Biochemist: The target is cytochrome c4, a bacterial electron carrier.

Target sequence: MNFTSKLFSVPALVFGALLGLQMSASAQDIDAGRVKAQACAACHGATGNSVSAEIPNLAGQSWRYIYVQLKDYQSGRRTNPIMSAMAAPLSREDMINIGTYFEAQPAKPSTFKADPGRIQLGKAKSEETLCAMCHLGGFAGQNEIPKVAGQNYDYIVAQLHAFKTRTRHNDAGNMTSVSQTLSDEDIINLGHYITSLR

Starting minibinder, 82 residues: MEIKLKSKSGEEFILDLKDDEIVVIKNGKLVFKSPYGRGLIPVLNPKTKKYIIIGFAGEMLEASEEQYKAIKEHIVKLREKD

Structure prediction before any mutation:
């Protein structure tokens, strides 16, 4: 009686622990991400809040979006002389952990002084083009669709132009299709609106 | 596994959920390969509560809840291989 009860308890506990370790080893490690993210800090800020207008914030960004972008830089599906070089040595585990670290960081509001009239025009354009279908109503993003609320104005505008001209095209045609419908003035107005969101 | 979806305009698409990709077929022709599920974006419309797969080039493919869950789950598995 006691021998059989001990045997059943021990195998179940060991099996449960091994399954738990397998699930925990599914590749997200925020502390390893913090260590690897130190290399990113000179440009993106230590917590992913960039002080440079052209360098994107990463704080609060989806780990899956960050992972996909790093992998796309590494593979050449997205190119930038600096980020392509930075992504080149990263392992798959590094990219996941970096994304996990930045996702957990609190985002700071944009310091861009958005024009209230352009905010209204940008909001109207975003509703006309159904941006919230993918990015959600607050531009919070979901899954591999980025959070862009409060992103740096210059970065937003540069990326919309890059999609429009197809110099950025790692989007399977989704953002390139939308961006081709936007005038240069639409892009400016959307930039004012989106950067002003929290 | 093959899943039939319709666009908002009523056009039929087949999503063939393979081991390393999702293949999109329209009228018997391959129209998109989604390596590791890229470019196919499962979303829930917050207003209409409809399950949508945003497809290649911004196509909006309407799905049942069961189809949505199956596609989303498969994309998650594919991304682990990416």
């Amino acid at each position: 009686m006691n021998f059989t009860s001990k045997l059943f308890s021990v195998p179940a506990l060991v099996f449960g622990a091994l399954l738990g370790l397998q699930m925990s080893a599914s590749a997200q490690d925020i502390d390893a991400g913090r260590v690897k993210a130190q290399a990113c800090a000179a440009c993106h800020g230590a917590t992913g809040n960039s002080v440079s207008a052209e360098i994107p914030n990463l704080a609060g960004q989806s780990w899956r979006y960050i992972y996909v972008q790093l992998k796309d830089y590494q593979s050449g599906r997205r190119t930038n002389p600096i980020m392509s070089a930075m992504a080149a040595p990263l392992s798959r585990e590094d990219m996941i952990n970096i994304g996990t670290y930045f996702e957990a960081q609190p985002a700071k509001p944009s310091t861009f002084k958005a024009d209230p009239g352009r905010i209204q025009l940008g909001k109207a354009k975003s509703e006309e083009t159904l941006c919230a279908m993918c990015h959600l109503g607050g531009f919070a993003g979901q899954n591999e669709i980025p959070k862009v609320a409060g992103q740096n104005y210059d970065y937003i505008v540069a990326q919309l132009h890059a999609f429009k001209t197809r110099t950025r095209h790692n989007d399977a045609g989704n953002m390139t299709s939308v961006s081709q419908t936007l005038s240069d003035e639409d892009i400016i107005n959307l930039g004012h609106y989106i950067t002003s969101l929290r | 596994m093959e899943i039939k979806l319709k666009s908002k305009s009523g056009e039929e698409f087949i999503l063939d959920l393979k081991d390393d990709e999702i293949v999109v077929i329209k009228n018997g022709k391959l129209v998109f390969k989604s390596p590791y599920g890229r470019g196919l974006i499962p979303v829930l419309n917050p207003k209409t509560k409809k399950y949508i797969i945003i497809g290649f080039a911004g196509e909006m493919l309407e799905a049942s809840e069961e189809q949505y869950k199956a596609i989303k789950e498969h994309i998650v598995k594919l991304r682990e291989k990416d």

What is the site like?

Structural biologist: The target offers charged residues, including R64, K71, D72 and E144, a hydrophobic patch around L130, M133 and C134, and hydrogen-bonding partners at A172 and N174. Every structure and binding effect here is computed rather than measured.

Biochemist: What do the binder swaps I54Y and R79Y do?

Structural biologist: Predicted affinity rises. Strand residue 54 extends its packing from the target's C134 to M133 and N174. Helix residue 79 loses a salt bridge to target E144, but escapes the like charge of R64 and packs against both R64 and N143. Either swap could be responsible. This variant becomes the template, the design we build on.

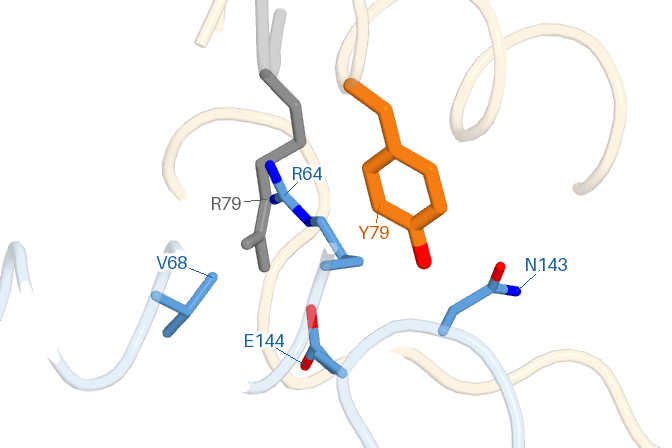
R79Y near target R64, N143 and E144, with the old side chain gray, the new orange and target residues blue. These views use one predicted model apiece and draw its polar contacts as dashes; only those that persist from model to model count as bonds in the text.

Biochemist: And Y36L with D82E?

Structural biologist: That variant is a far poorer predicted binder, with no reliable placement. Loop residue Y36 only grazes target R64, whereas terminal D82 forms salt bridges with R64 and K71. A longer acid might misalign these, though neither swap is isolated.

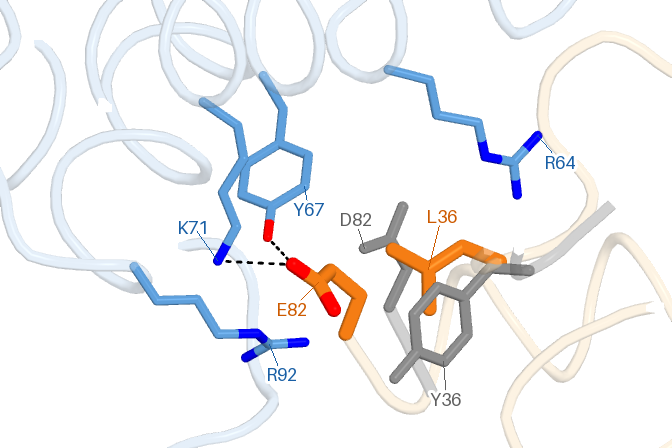
D82E and Y36L with target R64, Y67, K71 and R92.

Biochemist: How about R38N plus A57Q?

Structural biologist: Predicted affinity falls sharply, and no trustworthy complex emerges. In the template's loops, R38 pairs with target D72, and A57's backbone hydrogen-bonds to target A172 and S177. Asparagine lacks arginine's charge and reach, but the glutamine may also hurt.

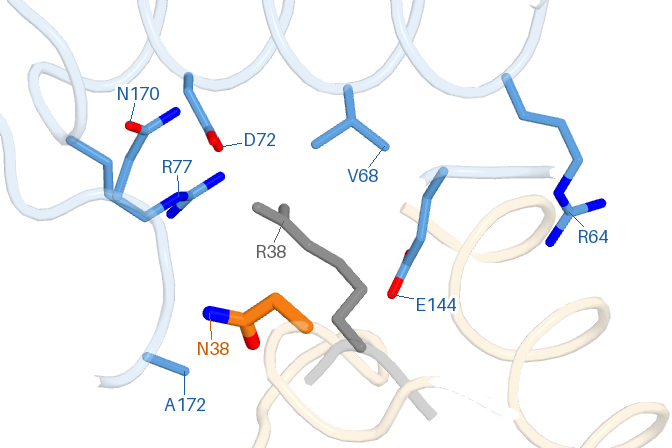
R38N near target D72, R77 and E144.

Biochemist: What does M60I do?

Structural biologist: It is predicted to be neutral, so the template stands. This strand position loses its packing against target M133, while binder I52 gains such a contact, perhaps compensating.

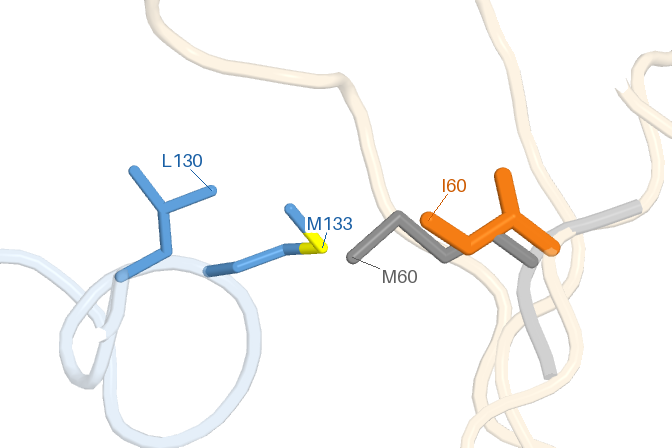
M60I beside target L130 and M133.

Biochemist: And R38D with G55Y?

Structural biologist: The pair is predicted to be strongly deleterious, and its binding mode is unresolved. An acid replacing R38 could repel target D72. Tyrosine also adds bulk where the binder's strand glycine just brushes target N174.

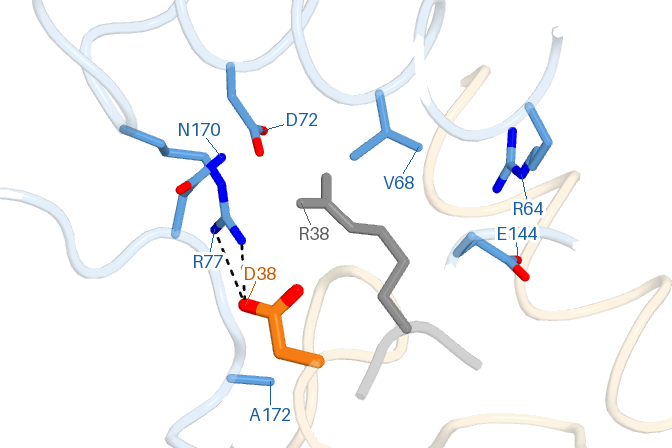
R38D near target D72, R77 and E144.

Biochemist: What about G39Y and V43I?

Structural biologist: Predicted affinity is much lower. Loop residue Y39 gains a hydrogen bond to target D72 and packs along N170 to A172, but loses glycine's backbone bond to N174. Binder D82 also loses its bridge to target K71, while strand residue 43 still touches target M133. The new contacts apparently cannot repay the losses.

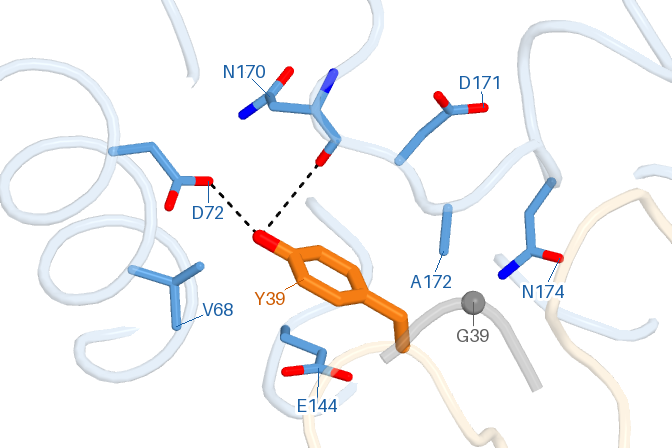
G39Y among target D72, E144, A172 and N174.

Biochemist: Suppose we combine Y54I and A57K?

Structural biologist: Predicted affinity is about the same, and the template stays. Residue 54 gives up target N174 but retains M133 and C134. K57 keeps alanine's bonds to target A172 and S177, plausibly because they use its backbone.

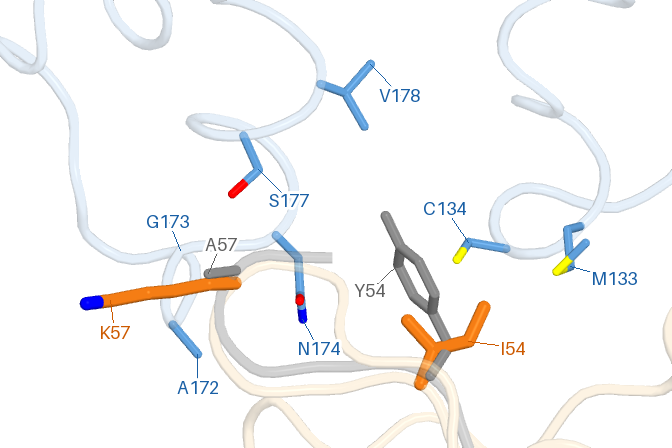
A57K and Y54I with target M133, C134, A172, N174 and S177.

Biochemist: And K47R?

Structural biologist: This variant is predicted to bind more tightly and becomes the template. The loop residue still rests against target L130 and adds a hydrogen bond to E128's backbone, probably thanks to arginine's longer reach and extra donors.

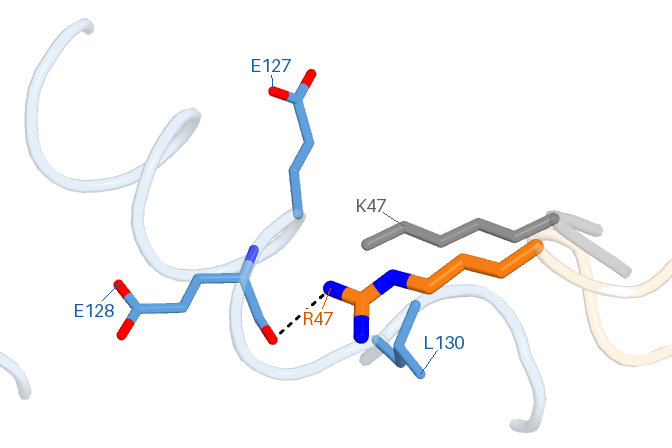
K47R near target E127, E128 and L130.

Biochemist: What happens with F32L and N45Y?

Structural biologist: Predicted affinity falls steeply. Of these strand residues, 32 loses its packing on target A172, while 45 goes from skimming target M133 to bonding with its backbone and touching L136. The binder shifts, and its G39 loses backbone bonds to target E144 and N174, which may outweigh the gains.

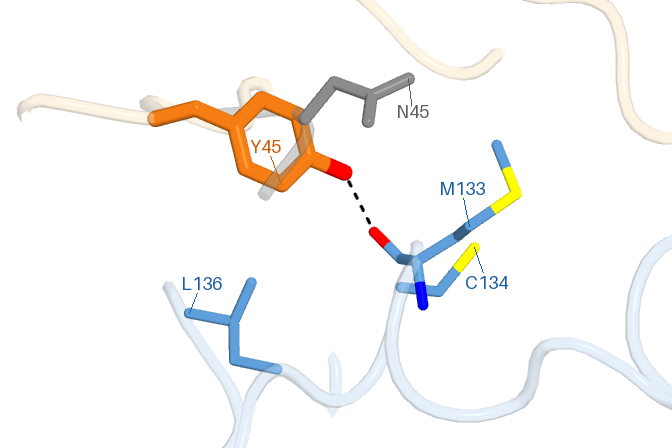
N45Y near target M133, C134 and L136, with the old binder overlaid on the new pose.

Biochemist: And Y54I alone?

Structural biologist: It is predicted to bind far more weakly. Without the ring, packing on target N174 disappears, as do hydrogen bonds from binder R47 to target E128 and from binder F56 to N174. The ring may steady these contacts. However, this swap was tolerated alongside A57K on the earlier template, so its cost seems to depend on context.

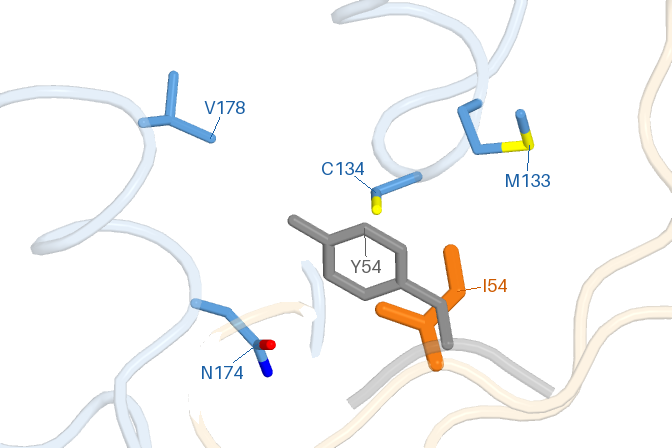
Y54I beside target M133, C134 and N174.

Biochemist: What about G55Y by itself?

Structural biologist: It makes a much poorer predicted binder. Glycine lies lightly against target N174, but tyrosine finds no stable partner. The binder moves, making new hydrogen bonds but breaking its R38 bridge to target D72 and its F32 contact with target A172. The original arrangement probably lacks room for the ring.

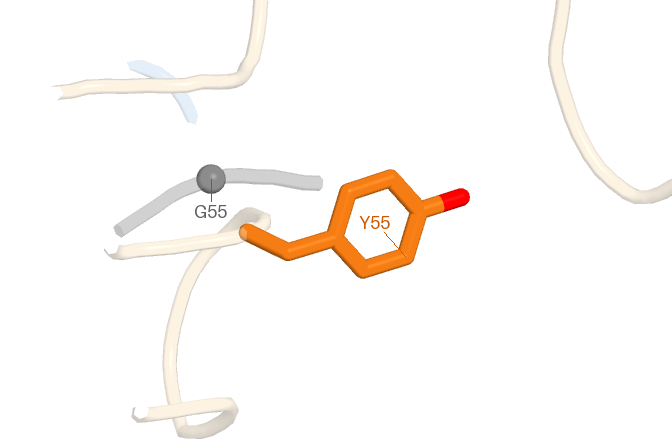
G55Y, with the old binder overlaid on the new pose.

Biochemist: And Y54F?

Structural biologist: Predicted affinity is lower. Phenylalanine touches the same target residues, M133, C134 and N174. The hydroxyl seems useful, though the contacts don't show why.

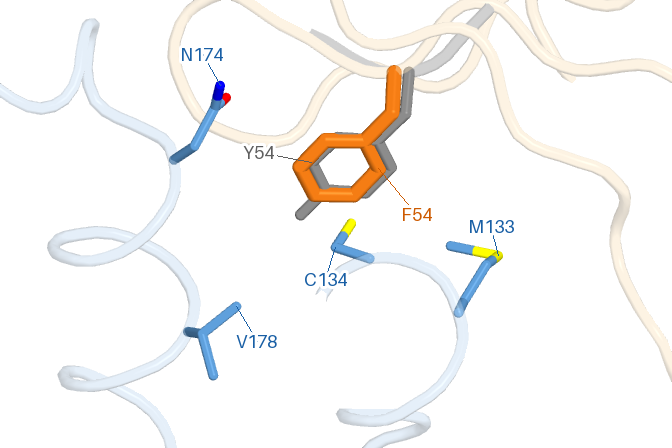
Y54F beside target M133, C134 and N174.

Biochemist: How do R47W and A57Q fare?

Structural biologist: Together they are predicted to be highly deleterious. W47 keeps the packing on target L130 but loses the bond to E128's backbone. Residue 57 trades a backbone bond to target N174 for contact with G173. Either lost bond could matter.

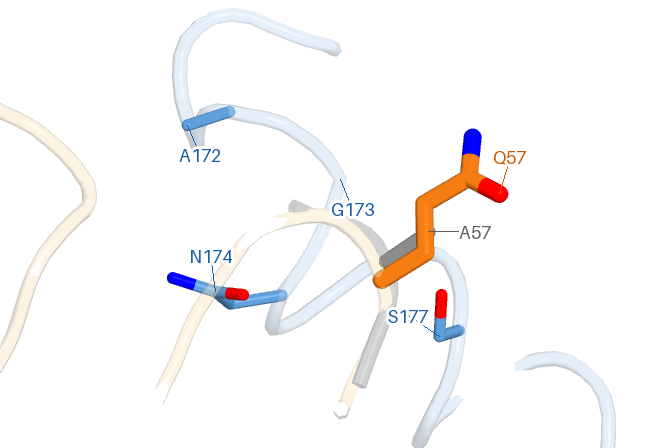
A57Q near target A172, G173, N174 and S177.

Biochemist: And P42K with R47E?

Structural biologist: This variant is predicted to bind much more weakly, and cannot be placed with confidence. Glutamate would bring negative charge toward target E127 and E128. Binder P42 hardly contacts target Q142, but replacing a proline might reshape its strand.

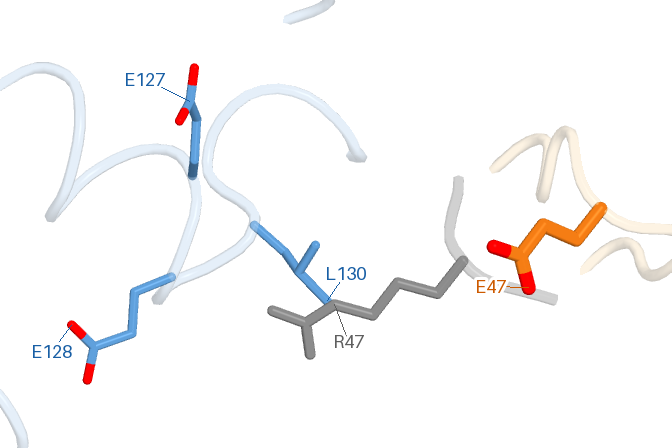
R47E near target E127, E128 and L130, with the variant overlaid on the template's pose.

Biochemist: What about L30P and L44I?

Structural biologist: Predicted affinity is higher, so both strand swaps join the template. Before and after, residue 30 has no lasting target contact and residue 44 only grazes target M133. Binder I41 gains packing on target E144, but the contacts explain little else.

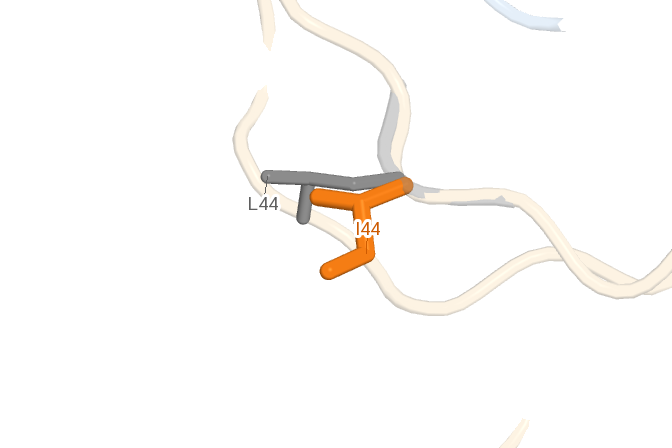
L44I on the binder.

Biochemist: Which design is best overall?

Structural biologist: That one, carrying L30P, L44I, K47R, I54Y and R79Y. It is a far better predicted binder than the start, with a confidently modelled interface in which its R47 bonds to the backbone of target E127.

Final sequence: MEIKLKSKSGEEFILDLKDDEIVVIKNGKPVFKSPYGRGLIPVINPRTKKYIIYGFAGEMLEASEEQYKAIKEHIVKLYEKD

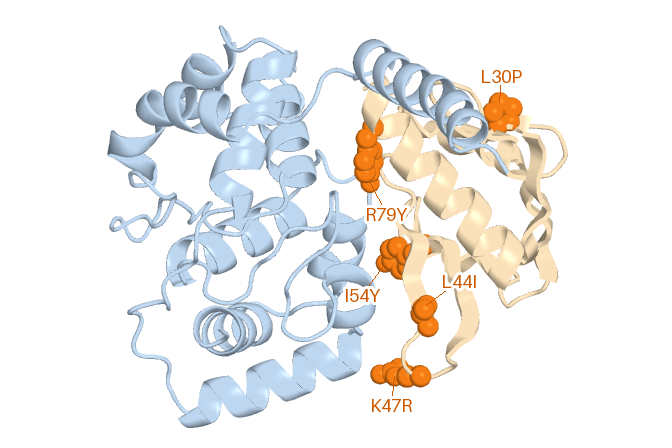
The final complex, with the target pale blue, the binder pale orange and side chains differing from the start as orange spheres.

Biochemist: So what does this target want from a binder?

Structural biologist: The predictions favor tyrosine at binder position 54, against target M133, C134 and N174, and arginine at 47, reaching the backbone around target E127 and E128. Single swaps support both. Combined swaps suggest, less directly, tyrosine at 79 beside target R64, arginine at 38 for target D72, aspartate at 82 for target R64 and K71, and phenylalanine at 32 against target A172.

They also favor keeping glycine at 55 and probably 39. Avoid bulky rings there, acids at 38 or 47, and added contacts that cost established hydrogen bonds and salt bridges.